# Mutating an antibody Fv against ribosomal protein uL14

The surface covered by this antibody Fv is a patch of β-strands and flanking loops, where exposed hydrophobic side chains lie among basic ones and a glutamate. It belongs to large ribosomal subunit protein uL14 from Elusimicrobium minutum.

Target sequence: MIQLRSIINVADNSGARKVQCFKVRGGHHRDIATLGDVIMCSVRDAIPTSSIKKGDVVRAVVVRVAREKRRKDGSYIRFDENAVCIINENGEPKGTRVFGPIARELRDKNFLKIISLAPEVI

Starting Fv: VH: QVQLVQSGAEVKKPGASVKVSCKASGYIFKRYDLHWVRQAPGQGLEWMGRIKPSNGDTKYAPRLQDRVTMTRDTSTSTVYMELSSLRSEDTAVYYCARYETWDQEEFYWGQGTTVTVSS VL: DVVMTQSPLSLPVTLGQPASISCKSSQSLVLGDGRINLNWFQQRPGQSPRRLIYEASNRDSGVPDRFSGSGSGTDFTLKISRVEAEDVGVYYCMQGLNGLFTFGQGTRLEIK

Predicted starting complex, target first:
């Protein structure tokens, strides 16, 4: 799970490398994000030639969490990191590639384009 | 609580410029986009543009892009909308608004600023 | 550019009767997570606009339950189940895709 002020790796080729979460979508009281949640972030690190710059406000969706999440069938999922993909204002991926596996919960949340860009969905 | 407080009413002659301010409070100014919307008497609502306070990035309505400029001052948490080459049809109430497409639940208006363009 | 088209533009209604306002967009308003970017505003005579509905169907705070929104994709409807005198005004649909607002032309609701 991801908390406010967490610094998170970016798992796409959008140009952002690390972002810091400052808001979780869904109202004033949300301070924890998990798989498939949309968060608002400030860019903490970016590729120097990127159109995305350090300090920019970006939107992102959580694609990996390092902490175990229990699924409805009783199994658990955990990744080796927390990671996000950058999305535009309409919720579509900003990058053209997603690096590494992403959680299948994104399909349940209708992030089908991000699913299609990932090498593996688990 | 979120507040957007706009500058006072203005009376201008055709050909002049007007600059309306919108002071934001109750949230971190750089984190949210601000929009400008106007309404001429008896007319519908017209979006003019928006500014991202984080970096100053702007988008303007195509009909107005040659005449409108939006700026911000992060030290005072204030955005400005300047409209040049004023015409009588620019007579309207001008509103600033805070709105994010990704989190639609929150929407805030300023109180509106009446601009009258007459000779 | 997204074009928002409302119908009717003028809507005379008898007190206590239902009212229905249509809004069509020139492109889909469905976001990348399946939520819909469609808002309804009410403007009473002499007042600033007030938002009634967001995400096509969610009532904003303090909005009476006689107001409801529905629709999907490009076709949306605002319904008032029983029109009251205080409902007189102009109603606008609005979309905000790409952080760019587009308003419909407005529908003037009057009591006949």
């Amino acid at each position: 799970m991801i908390q406010l002020r967490s610094i998170i790796n970016v798992a796409d080729n959008s140009g952002a490398r690390k972002v810091q979460c400052f808001k979780v979508r869904g109202g004033h009281h949300r301070d924890i994000a998990t798989l498939g949640d949309v968060i608002m972030c400030s860019v903490r690190d970016a590729i120097p030639t990127s159109s995305i710059k350090k300090g920019d406000v970006v939107r992102a969706v959580v694609v990996r969490v390092a902490r175990e999440k229990r699924r409805k069938d009783g199994s658990y999922i955990r990744f080796d990191e927390n990671a996000v993909c950058i999305i535009n204002e309409n919720g579509e991926p900003k990058g053209t590639r997603v690096f590494g596996p992403i959680a299948r919960e994104l399909r349940d949340k209708n992030f089908l384009k991000i699913i299609s860009l990932a090498p593996e969905v688990i | 609580q979120v507040q957007l407080v706009q500058s006072g009413a203005e009376v201008k002659k055709p050909g002049a410029s007007v600059k309306v301010s919108c002071k934001a409070s109750g949230y971190i100014f750089k984190r949210y986009d601000l929009h400008w919307v106007r309404q001429a008497p008896g007319q519908g609502l017209e979006w003019m543009g928006r500014i991202k306070p984080s970096n100053g990035d702007t988008k303007y309505a195509p009909r107005l892009q040659d005449r409108v400029t939006m700026t911000r001052d992060t030290s005072t948490s204030t955005v400005y909308m300047e409209l040049s080459s004023l015409r009588s049809e620019d007579t309207a109430v001008y509103y600033c608004a805070r709105y994010e497409t990704w989190d639609q639940e929150e929407f805030y208006w300023g109180q509106g600023t009446t601009v009258t363009v007459s000779s | 550019d997204v074009v928002m088209t409302q119908s009717p533009l003028s809507l005379p209604v008898t007190l206590g009767q239902p009212a229905s306002i249509s809004c069509k967009s020139s492109q889909s308003l469905v976001l990348g997570d399946g939520r819909i970017n469609l808002n309804w505003f009410q403007q009473r005579p002499g007042q600033s606009p007030r938002r009634l509905i967001y995400e096509a169907s969610n009532r904003d705070s303090g909005v009476p339950d006689r107001f409801s929104g529905s629709g999907s994709g490009t076709d949306f409807t605002l319904k008032i189940s029983r029109v009251e005198a205080e409902d007189v005004g102009v109603y606008y649909c609005m979309q905000g895709l790409n952080g760019l607002f587009t308003f419909g032309q407005g529908t003037r609701l009057e009591i006949k």

All structures and outcomes here were computed from a model, and none was checked by experiment. HC and LC mark the binder's heavy and light chains, and residues without a chain label belong to the target. Numbering runs sequentially along each chain, with no antibody scheme. The baseline is the best design at the time of each step.

## Step 1: HC R31Y + LC R35K

With HC R31Y + LC R35K, binding was predicted to be better than for the starting design. In CDR-H1, tyrosine took over the arginine's contact with F22. In CDR-L1, lysine remained near the like charge of R25 but now also rested against it. An uncharged ring may suit F22 and its basic surroundings, although the two contributions could not be separated. Both mutations entered the baseline.

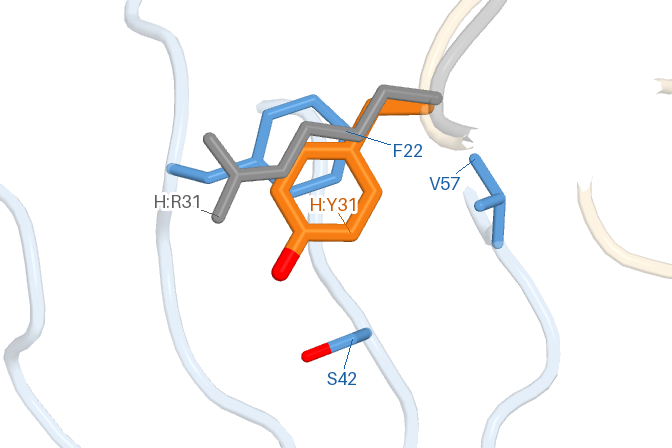
HC R31Y beside F22, S42 and V57, with the old side chain gray, the new one orange and target residues blue. Each close-up shows one of several predicted models, with close polar atoms joined by dashes; a bond that most other predictions lack is treated as absent in the text.

## Step 2: HC Y31L + HC E105L

Against uL14, this pair made for an essentially unchanged binder in the model. HC L31 still touched F22, and HC L105 in CDR-H3 settled against G26, which the glutamate had only grazed. The salt bridge from HC E106 to K23 disappeared, so gains and losses may have cancelled. Neither mutation was kept.

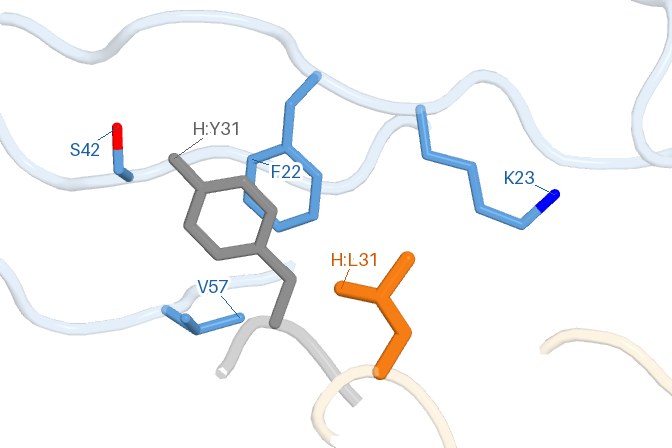
HC Y31L with target residues F22, K23, S42 and V57.

## Step 3: HC W102L

Under HC W102L, predicted affinity moved upward. The tryptophan in CDR-H3 had made a backbone hydrogen bond to R25 and leaned on R59. Leucine preserved both interactions and also reached I87, E89, N90 and G91. The smaller, branched side chain probably fitted against this strand and loop better than a rigid indole could. It joined the baseline.

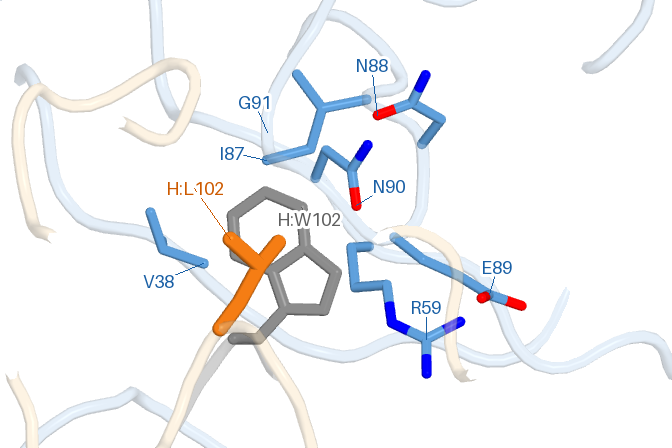
HC W102L among V38, R59 and the stretch from I87 to G91.

## Step 4: HC D57E + HC T101V

The calculations indicated that this pair was roughly neutral toward complex formation. Neither acid at HC 57, in CDR-H2, engaged the target consistently. In CDR-H3, the threonine had skimmed E89 and N90, and valine skimmed only E89. Meanwhile, E89 switched its salt bridge from HC K52 to HC R50. Both mutated sites seemed peripheral, and the baseline stood.

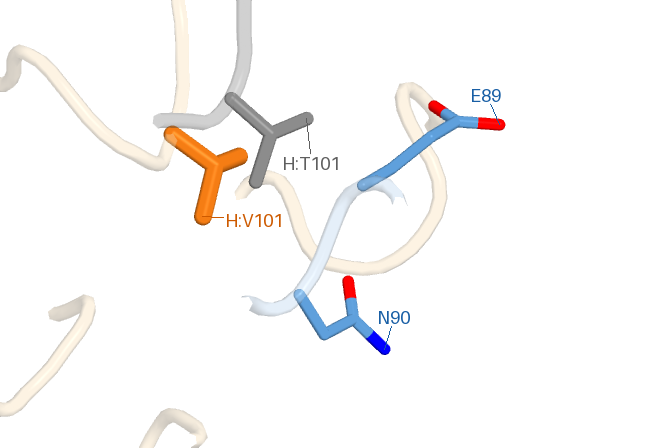
HC T101V near E89 and N90.

## Step 5: HC Y31I + LC K35Y

With HC Y31I + LC K35Y, binding was expected to be poorer. Isoleucine contacted M40 in place of F22, while the light-chain tyrosine gave up the lysine's contact with R25 and found no lasting replacement. HC D103 also lost its salt bridge to K23. Either mutation could have been responsible, and both were dropped.

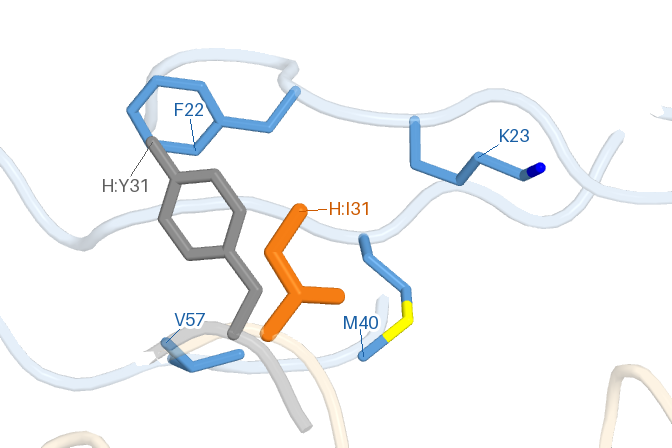
HC Y31I with F22, K23, M40 and V57.

## Step 6: LC G32H

LC G32H made for a worse predicted binder. This CDR-L1 glycine had formed a hydrogen bond from its own backbone to that of N90. Histidine lost it, despite touching N90, G91 and F111 and gaining a backbone hydrogen bond to N110. The salt bridge between HC K52 and E89 went too. The added contacts apparently did not repay those losses, so glycine stayed.

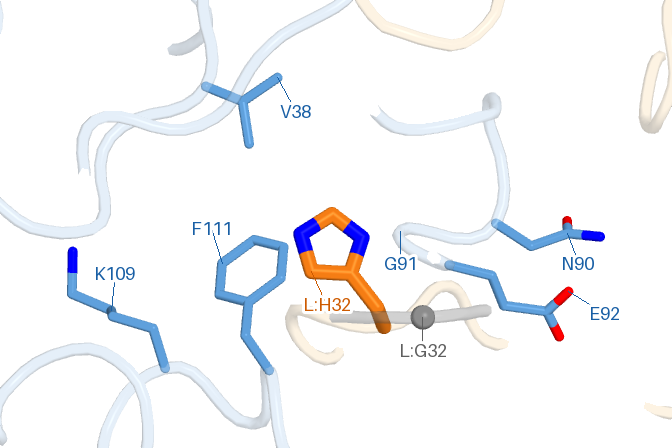
LC G32H with N90, G91, E92, K109 and F111.

## Step 7: HC T101D + LC L31Y

Under this pair, computed affinity fell sharply. HC 101, previously marginal, gained a salt bridge to R59 and a backbone hydrogen bond to R25. LC 31 in CDR-L1 left N90 for R25, and the Fv shifted on the target. A new salt bridge can look attractive in isolation, but here it came with a rearranged interface. The pair was discarded.

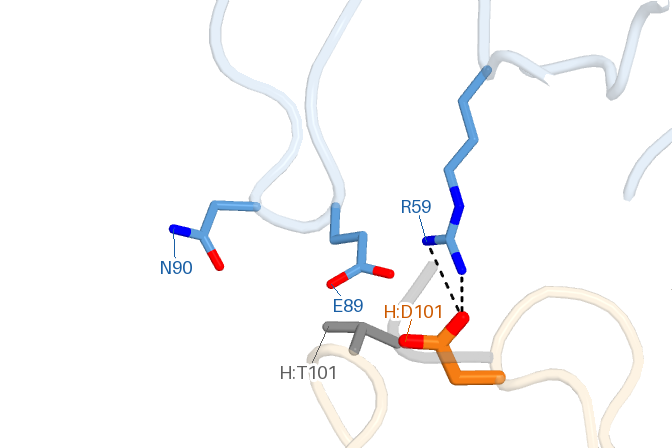
HC T101D beside R59, E89 and N90.

## Step 8: HC L102M + LC D33Y

The calculations indicated that these mutations disfavored complex formation. Methionine kept the backbone bond to R25 and picked up V38, but lost leucine's contacts with I87 and E89. In CDR-L1, tyrosine still touched F111, while a hydrogen bond and packing replaced the aspartate's salt bridge to R25. Poorer fit, lost charge pairing or both could explain the result. The baseline was retained.

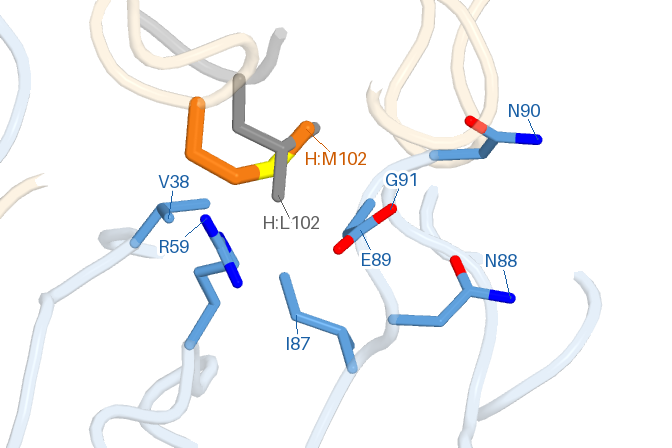
HC L102M among V38, R59 and residues I87 to G91.

## Step 9: HC Y31P

With HC Y31P, binding was predicted to be poorer. Proline maintained the F22 contact and added V57, so its own contacts did not explain the decline. Its constrained backbone may have disturbed CDR-H1, and elsewhere HC E100 lost touch with M40. Proline was not carried forward.

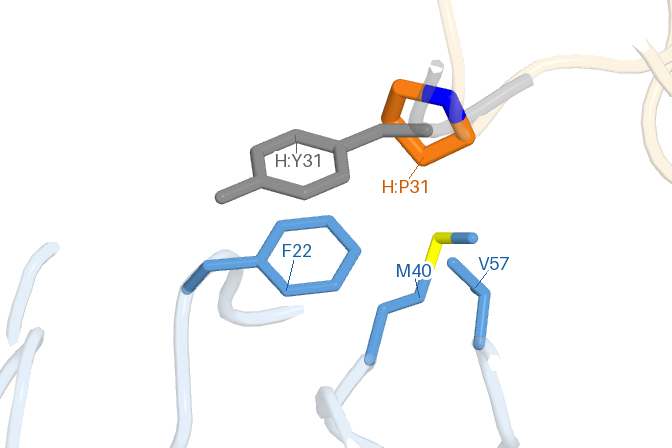
HC Y31P with F22, M40 and V57.

## Step 10: LC D33N

Against this target, LC D33N made for a worse binder in the model. Asparagine, nearly the same size as aspartate, stayed against F111 but could not form the salt bridge to R25. The backbone bond from HC L102 to R25 also vanished. This single mutation suggested that the negative charge mattered, consistent with step 8, and aspartate remained.

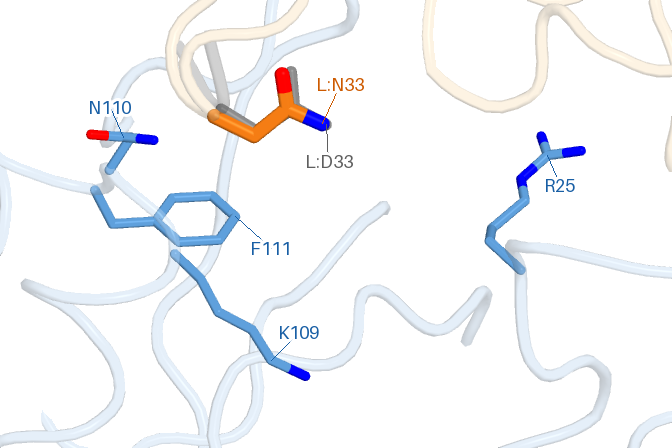
LC D33N with R25, K109, N110 and F111.

## Step 11: HC T101S

Under HC T101S, predicted affinity hardly moved. Threonine had brushed E89 and N90, whereas serine brushed only E89. Together with the valine in step 4, this suggested tolerance for small, uncharged side chains. The baseline did not change.

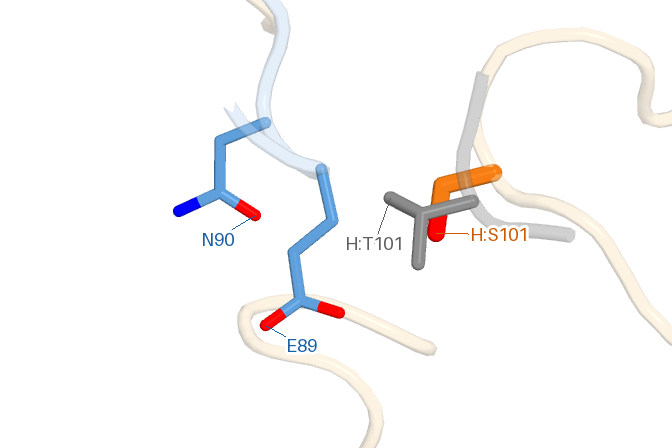
HC T101S near E89 and N90.

## Step 12: LC N98H

By calculation, LC N98H disfavored complex formation. Histidine at this CDR-L3 position reproduced the asparagine's hydrogen bonding to N90 and added packing against it. The contacts offered no clear reason for the outcome, and asparagine was kept.

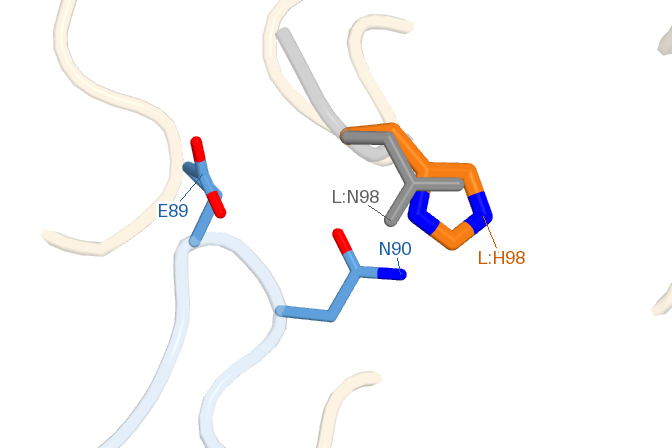
LC N98H beside E89 and N90.

## Step 13: HC Y31D + LC G32S

With HC Y31D + LC G32S, binding was expected to be far poorer. Aspartate still met F22, but set a charge against a hydrophobic ring, which may have carried a desolvation cost. Serine preserved glycine's backbone bond to N90, added hydrogen bonds to the N90 and G91 backbone, and touched G91 and F111. Nearby, HC L102 lost I87, perhaps through crowding. Neither mutation was tested alone, and neither was kept.

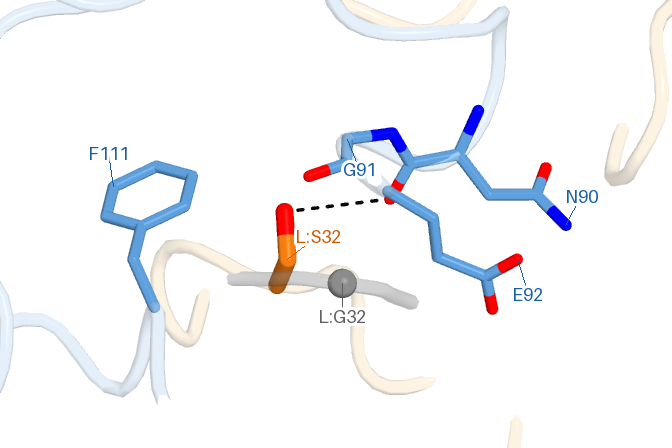
LC G32S with N90, G91, E92 and F111.

## Step 14: HC Y31H

HC Y31H made for a slightly better predicted binder. Histidine lay against F22 as tyrosine had, so a smaller ring appeared sufficient. HC R98 no longer sat close to the like-charged K23, but that had also happened in steps that fared worse, leaving the small gain without a clear cause. Histidine entered the baseline.

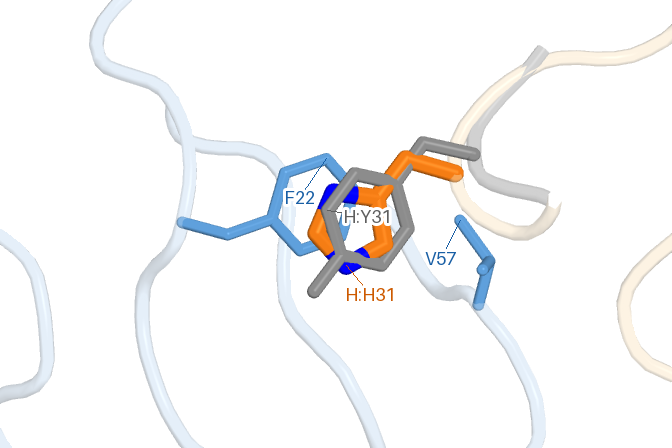
HC Y31H beside F22 and V57.

## The resulting design: HC R31H + HC W102L + LC R35K

The design from step 14 was the best overall. It was predicted to bind far better than the starting Fv, with a confidently modelled interface.

Final Fv: VH: QVQLVQSGAEVKKPGASVKVSCKASGYIFKHYDLHWVRQAPGQGLEWMGRIKPSNGDTKYAPRLQDRVTMTRDTSTSTVYMELSSLRSEDTAVYYCARYETLDQEEFYWGQGTTVTVSS VL: DVVMTQSPLSLPVTLGQPASISCKSSQSLVLGDGKINLNWFQQRPGQSPRRLIYEASNRDSGVPDRFSGSGSGTDFTLKISRVEAEDVGVYYCMQGLNGLFTFGQGTRLEIK

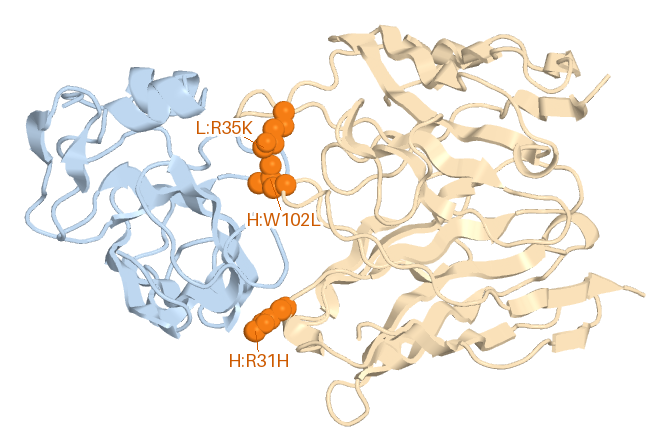
The whole final complex, with the target pale blue, the binder pale orange and side chains that differ from the start as orange spheres.

## What this surface wants from a binder

The predictions favored leucine at HC 102, lying against R59 and the I87 to G91 stretch, and histidine or tyrosine at HC 31 against F22. On the light chain, they favored aspartate at LC 33 opposite R25, with glycine at LC 32 and asparagine at LC 98 hydrogen bonding to N90. Lysine at LC 35 was supported only as part of a pair.

Charge pairs that were never mutated surrounded these positions in the final model: HC D103 and HC E106 with K23, HC D33 and HC E100 with R59, and HC R50 and HC K52 with E89.

The predictions argued against proline at HC 31, histidine at LC 32 or LC 98, and removing the charge at LC 33. Aspartate at HC 31 or HC 101, tyrosine at LC 31 and serine at LC 32 also warranted caution, since they appeared in the most damaging pairs. Extra contacts alone were an unreliable guide to better predicted binding.